Redesigning a minibinder for a YceI-like protein

The target is a lipid/polyisoprenoid-binding YceI-like domain-containing protein from Neisseriaceae: MGKVTPKFKSITEPAHFDTSSAVLGGDGKFILTIDLKSISTDIDIRNQRLKDWFFETSKFPVATVTGQLDSAQINQLKLGEMLLLDQNLSLNLHGVDIPIQAALLISRVDNNRMIVSTRTPVIVDIGKINMLEEMEKLMDGIGVSAIIQQVPISFYGEFSRIS

The starting binder has 90 residues: DDDDDDELLELLKEIKKESKDKLKDIFKGVDDDDDVDKYLKSHMKFLMKQLEFHRRNRRRRRDDDDDGDYSANSFKIRLYLIDQPPDDDD

In silico complex, binder last:
Amino acid sequence: MGKVTPKFKSITEPAHFDTSSAVLGGDGKFILTIDLKSISTDIDIRNQRLKDWFFETSKFPVATVTGQLDSAQINQLKLGEMLLLDQNLSLNLHGVDIPIQAALLISRVDNNRMIVSTRTPVIVDIGKINMLEEMEKLMDGIGVSAIIQQVPISFYGEFSRIS
Amino acid sequence: DDDDDDELLELLKEIKKESKDKLKDIFKGVDDDDDVDKYLKSHMKFLMKQLEFHRRNRRRRRDDDDDGDYSANSFKIRLYLIDQPPDDDD
């Protein structure tokens, strides 16, 4: 009876950020600014613990994703066409720059709007960003013995022309 | 036109499979395929919305290149945390 090793019990918690901004310039410069205080899960105390213990939002209020996208392909993209772009981007989280690889799907919705999404999830290994003590504090606070350190992230953004 | 719809469906199938394979690699220690399916359903929902816009607009084309600046003020950035309760709970 006691020989069975416990497996991970899946407690899947969807989380999202509501207050963020992104700019994609005609030159291909991309900046996504994520307001970490805007994190939202279905559990209010988990939102507070993520902000206070994991992200430390009083010290690190934002995360940023930056990169140089292929402006030649994006600028030539016409209404009714789609573009698949694989991009190397930089994530700054908790003061640490982390390379990430994003498989993007870009489409034009109308003359003034485009949609940018990750067509496959971006995988961020939070064990590599020197946050193990913060992660352990979160686990102790919520009463779990482990959290999977590789985090799948999906992005979907509707962009409007500003110039 | 009908051939373009078949291409979109094949693209969706390829993206779904690739995304599922990535998620299965992350979730190897989880004894429940339901988490993979839940994330995948949420992930694919926005892609299907994006492809529907593409399908509706493929009959119209712009004549000129577009080097304008673009911004977005709100996003859905979704992530899943997977945790294990303490063994003593059982």
């Amino acid at each position: 009876m006691g020989k069975v090793t416990p497996k991970f019990k899946s407690i899947t918690e969807p989380a999202h950020f509501d207050t963020s901004s992104a700019v994609l310039g005609g030159d291909g410069k991309f900046i996504l600014t994520i307001d970490l205080k805007s994190i939202s899960t279905d559990i209010d105390i988990r939102n507070q613990r993520l902000k206070d213990w994991f992200f430390e939002t009083s010290k690190f209020p934002v995360a940023t994703v930056t990169g140089q996208l292929d402006s030649a392909q994006i600028n030539q993209l016409k209404l009714g066409e789609m573009l698949l772009l694989d991009q190397n981007l930089s994530l700054n989280l908790h003061g640490v720059d982390i390379p990430i690889q994003a498989a993007l799907l870009i489409s034009r919705v109308d003359n003034n709007r485009m949609i940018v999404s990750t067509r496959t999830p971006v995988i961020v290994d939070i064990g590599k960003i020197n946050m193990l003590e913060e992660m352990e504090k979160l686990m102790d606070g919520i009463g779990v013995s482990a959290i999977i350190q590789q985090v799948p992230i999906s992005f979907y953004g509707e962009f409007s022309r500003i110039s | 036109d009908d051939d373009d719809d078949d291409e979109l469906l094949e693209l969706l199938k390829e993206i779904k499979k690739e995304s599922k394979d990535k998620l299965k690699d992350i979730f190897k220690g989880v004894d429940d395929d339901d988490d993979v399916d839940k994330y995948l359903k949420s992930h694919m929902k926005f892609l299907m919305k994006q492809l529907e816009f593409h399908r509706r607009n493929r009959r119209r084309r712009r004549d000129d290149d577009d080097d304008g600046d673009y911004s977005a003020n709100s996003f859905k950035i979704r992530l899943y945390l997977i945790d294990q309760p303490p063994d003593d709970d059982d």

The binder's two helices lie across a target surface that includes M82, I115, P121 and P152. Its long strand pairs with the target's backbone, running from target L24 and S160 to E13 and I148.

All structures and binding effects here are computed, not measured. Each candidate adds binder mutations to the reference, the best design so far.

1. Q: Would a candidate with L11->A, Q50->L, R61->A and P86->L lose grip on the target? A: Yes, its predicted grip loosens sharply. In the second helix, Q50 hydrogen-bonds to target S107, S117 and nearby backbone, whereas leucine only rests against target I115. Stranding those polar partners may be costly, but the alanines also give up light contacts, and L86 trades target V144 for V4.

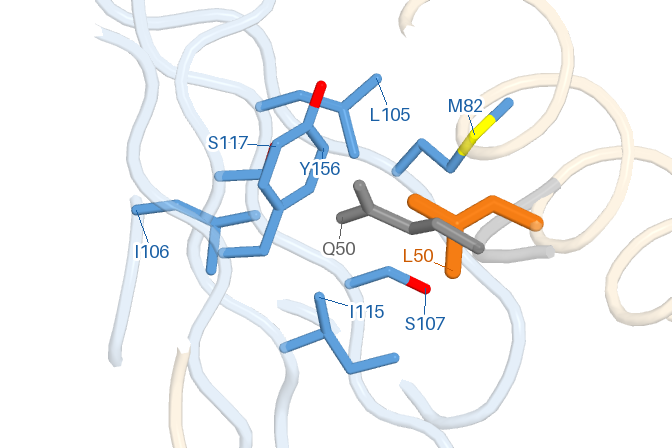
Q50->L near target S107, I115 and S117, with the old side chain gray, the new one orange and target residues blue. Dashes in these pictures mark polar contacts in a single prediction; some don't hold up in repeat predictions, and the text doesn't count them.

2. Q: Are K22->L and S71->L likely to reinforce the interaction? A: No, it is predicted to stay much as it is. In the first helix, L22 exchanges hydrogen bonds to target T120 and P121 for nonpolar contact with P121 and I123, perhaps an even trade. On the strand, L71 keeps serine's backbone pairing with target S160.

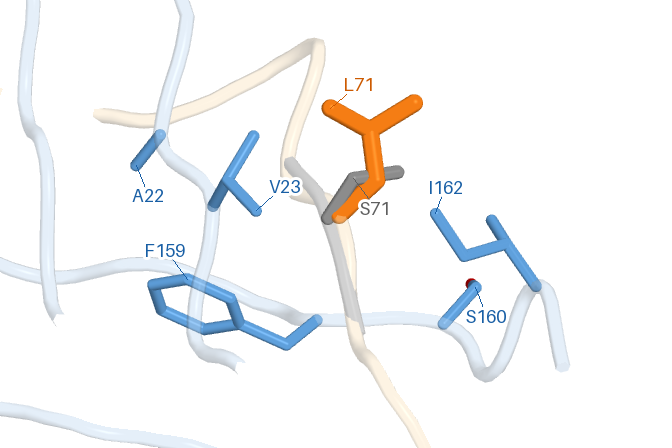
S71->L beside target V23, S160 and I162.

3. Q: Should I expect L23->Q and D64->G to leave binding intact, or change it? A: Expect a large change for the worse. In the first helix, L23 sits against target P121 and P152, and glutamine keeps only P121. Loop position 64 grazes target K78 either way, so a polar group on the proline patch is the likelier culprit. Binder Y39 also loses hydrogen bonds to the target's backbone.

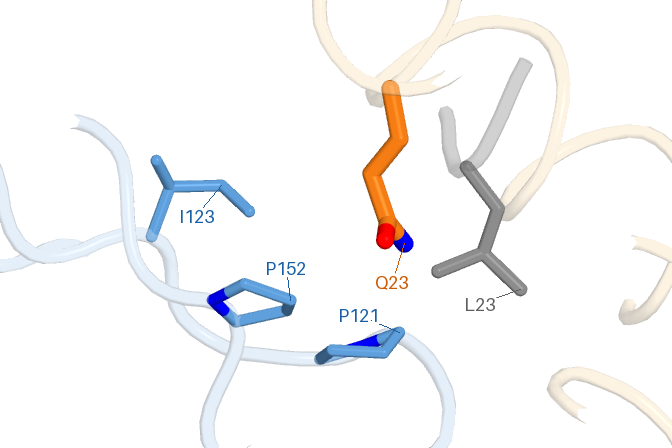
L23->Q beside target P121, I123 and P152.

4. Q: Would F46->L with Y70->F loosen the binder's grip? A: No, the modelled grip is about the same. In the second helix, leucine still reaches target Y156. On the strand, F70 loses tyrosine's hydrogen bonds to target R108 and R161 but keeps its packing, suggesting that the hydroxyl is dispensable.

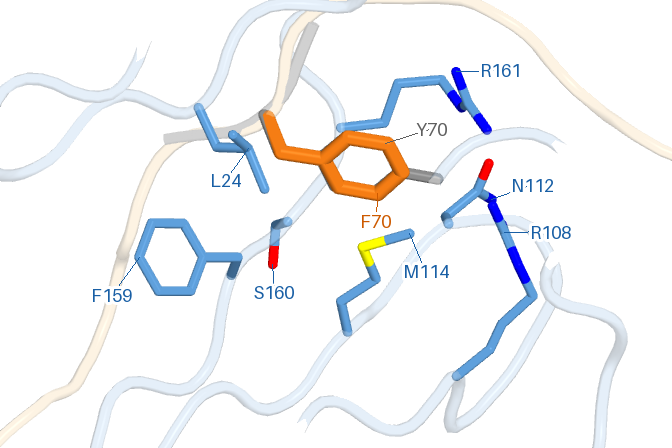
Y70->F among target R108, M114, F159 and R161.

5. Q: Is the interaction likely to be reinforced by R60->N and P85->V? A: No, the prediction hardly moves. Both sit in loops. N60 lets go of target L79, while V85 shifts its backbone hydrogen bond from target S145 to K9 and touches I11 and V144. Gains and losses may cancel.

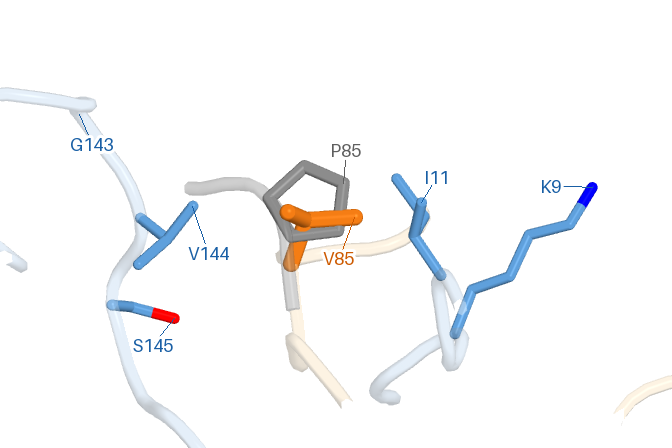
P85->V near target K9, I11, V144 and S145.

6. Q: Should K22->R and D64->E preserve binding or alter it? A: Predicted binding is essentially preserved. Arginine only brushes target T120 and P121, where lysine makes hydrogen bonds, and E64 gains a backbone hydrogen bond to target K78. As in candidate 2, the bonds at position 22 look expendable.

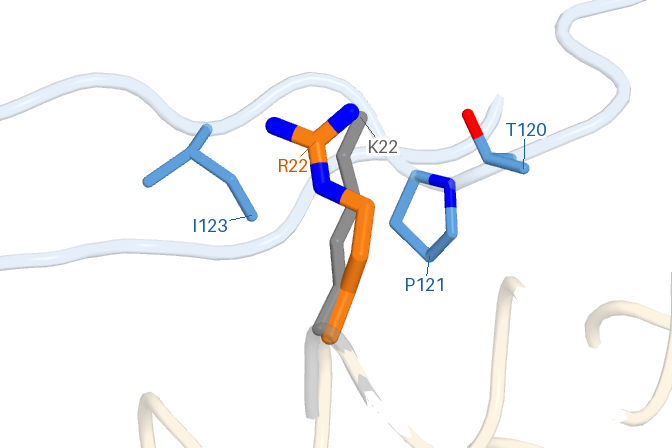
K22->R beside target T120, P121 and I123.

7. Q: If we made I15->Q and L79->K, would the binder lose grip? A: No, its computed grip stays about level. In the first helix, Q15 adds a hydrogen bond to target R119. On the strand, K79 loses target A15 and F17 but keeps V151. The contacts don't clearly explain why a charge is tolerated among these nonpolar neighbors.

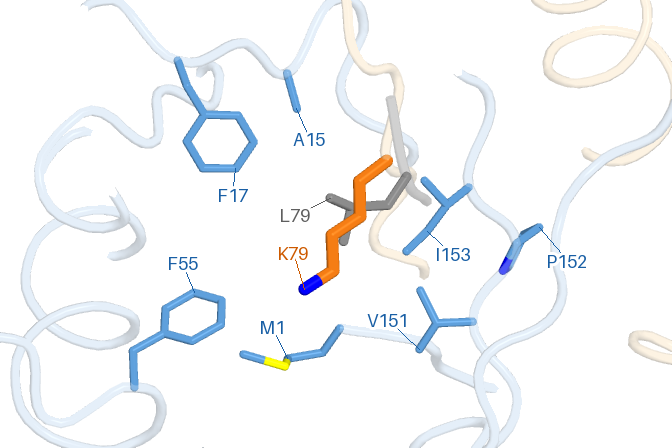
L79->K near target A15, F17 and V151.

8. Q: Are D35->N and Y70->F likely to strengthen the interaction? A: No, its predicted strength is about the same. In the second helix, N35 still hydrogen-bonds to target S10, now through that residue's backbone. F70 again keeps the ring's packing without the hydroxyl's bonds.

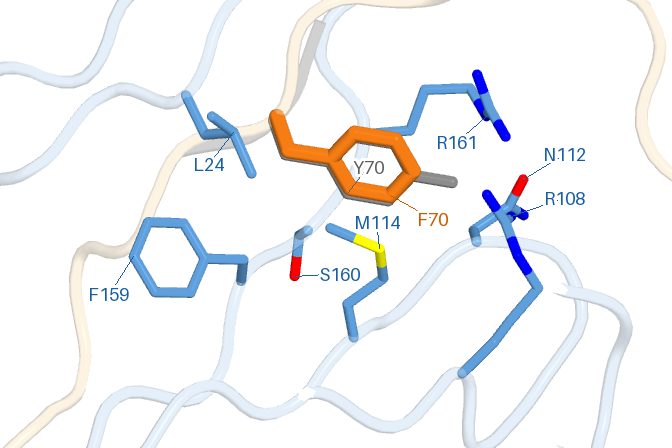
Y70->F beside target L24, R108 and R161.

9. Q: Should I expect L8->M, Q50->I, R58->K and F75->H to leave binding intact, or change it? A: Expect a change for the worse. I50 touches target M82, L105 and I115 but cannot make glutamine's side-chain hydrogen bonds, echoing candidate 1. The strand may share the blame, since H75 bonds to target S20 but loses L32. M8 keeps target M82, and K58 drops a faint contact.

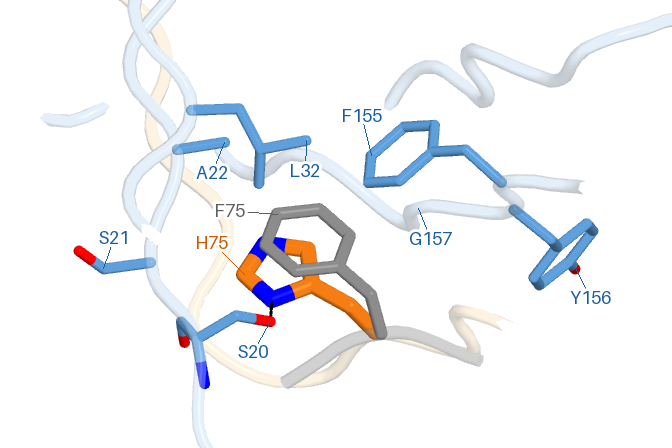
F75->H among target S20, A22, L32 and F155.

10. Q: Would a candidate with I26->A, F46->L, Q50->N and R78->H lose grip? A: No, its predicted grip tightens, and it becomes the reference. N50 keeps glutamine's hydrogen bonds and adds contact with target Y156, so the shorter amide may fit better. L46 picks up target S154 and the strand's H78 meets target H16, while A26 in the first helix retains only target I123. All four carry forward, and none can be credited alone.

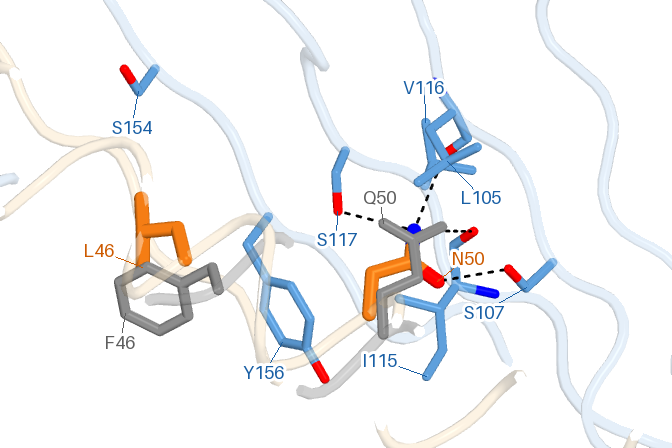
Q50->N and F46->L near target S107, S117, S154 and Y156.

11. Q: Is the interaction likely to be reinforced by Y39->W, L46->Y, D63->W and S71->H? A: No, it is predicted to be badly undermined. In the second helix, W39 stays against target P121 and P152 but loses tyrosine's hydrogen bonds to target S154, and Y46 loses touch with that serine too. These losses may outweigh the extra packing from W63 and H71.

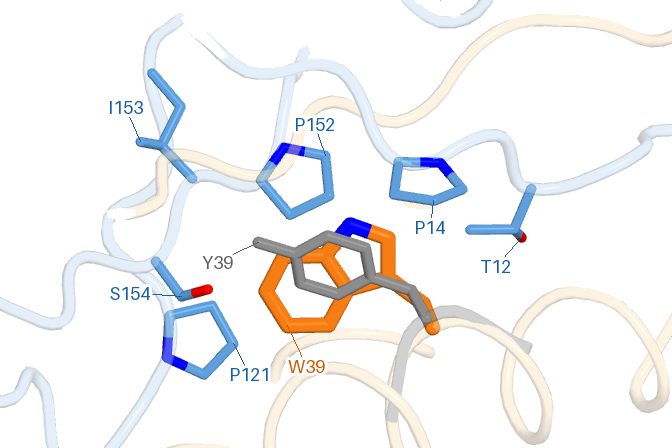
Y39->W beside target P14, P121, P152 and S154.

12. Q: Should A72->V and D83->Y preserve binding or alter it? A: They alter predicted binding for the better, and both enter the reference. On the strand, V72 adds contact with target S21, A22 and G157. Y83 gives up a salt bridge to target R46, but reaches target I11, I142 and I147 and hydrogen-bonds to E13. Fuller nonpolar packing at either site could explain the gain.

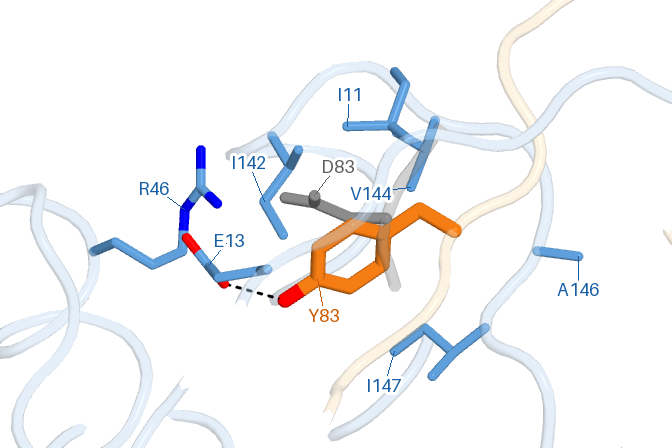
D83->Y among target I11, E13, R46, I142 and I147.

13. Q: Would Y70->F with S71->E loosen the grip? A: No, the modelled grip is about unchanged. F70 again sheds its side-chain hydrogen bonds, while backbone pairing with target L24 and S160 survives. Position 71 seems to work mainly through its backbone.

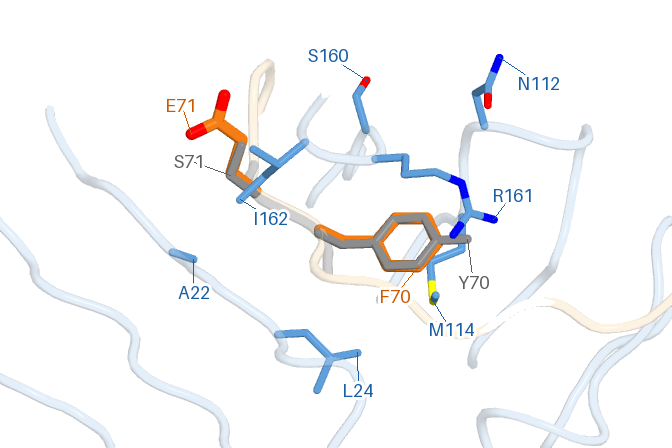
Y70->F and S71->E near target L24, S160, R161 and I162.

14. Q: Are N50->Q, N73->S, H78->R and Q84->E likely to reinforce the interaction? A: No, it is predicted to weaken. The three strand positions keep their partners. Q50 keeps its hydrogen bonds but loses target Y156, and binder Y39 loses target P152. This fits a preference for asparagine at 50 without isolating it.

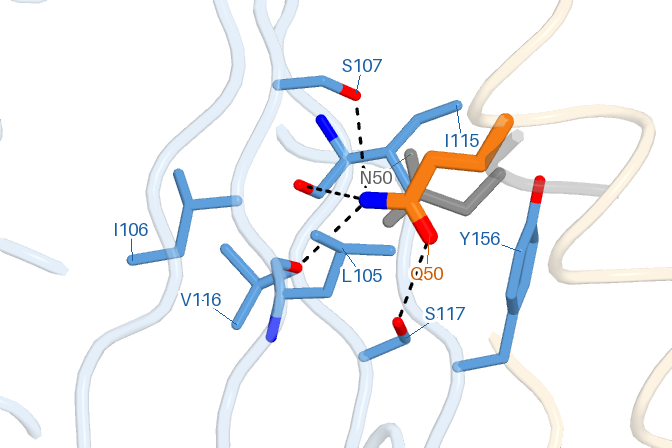
N50->Q among target S107, I115, S117 and Y156.

15. Q: Should I expect L11->S, H43->Y, G68->M and I82->V to leave binding intact, or change it? A: Expect much weaker binding. In the first helix, S11 loses target M82. In the second, Y43 gains target T118 but loses P121 and the hydrogen bond to S154, perhaps because the larger ring fits poorly. M68 and V82 keep their positions' existing contacts, making the helices the likelier cause.

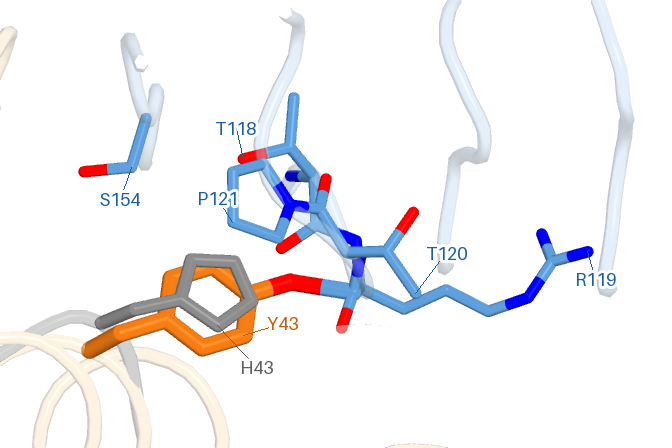
H43->Y beside target T118, R119, P121 and S154.

The best design is candidate 12, which carries I26->A, F46->L, Q50->N, A72->V, R78->H and D83->Y. It is predicted to bind far better than the start, with a confidently modelled interface.

Its sequence is: DDDDDDELLELLKEIKKESKDKLKDAFKGVDDDDDVDKYLKSHMKLLMKNLEFHRRNRRRRRDDDDDGDYSVNSFKIHLYLIYQPPDDDD

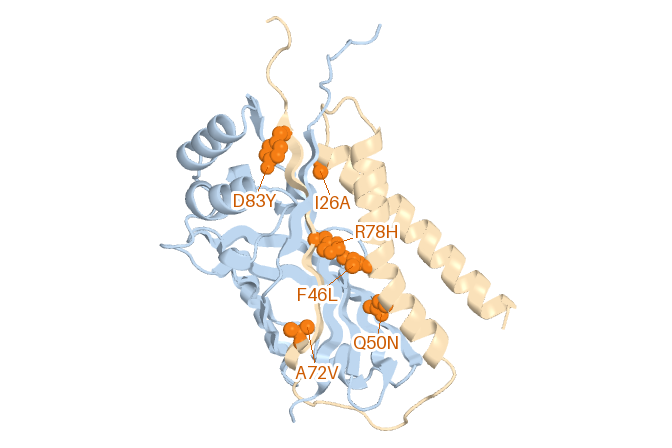
The final complex, with the target pale blue, the binder pale orange and side chains that differ from the start as orange spheres.

So what does this target want? Mutations come in groups here, so each preference is an inference. On the binder's helices, the predictions favor leucine at 23 against the target's prolines, tyrosine at 39 and histidine at 43 bonding to target S154, and an amide at 50, preferably asparagine, for target S107 and S117. Along the strand, they favor backbone pairing, with an aromatic ring retained at 70, valine at 72 and tyrosine at 83. Binder position 22 and the hydroxyl at 70 appear negotiable.

The predictions argue against nonpolar side chains at binder position 50, a polar one at 23 and larger rings at 39 or 43. Extra packing appears to be a poor trade when it costs the hydrogen bonds to target S107, S117 or S154.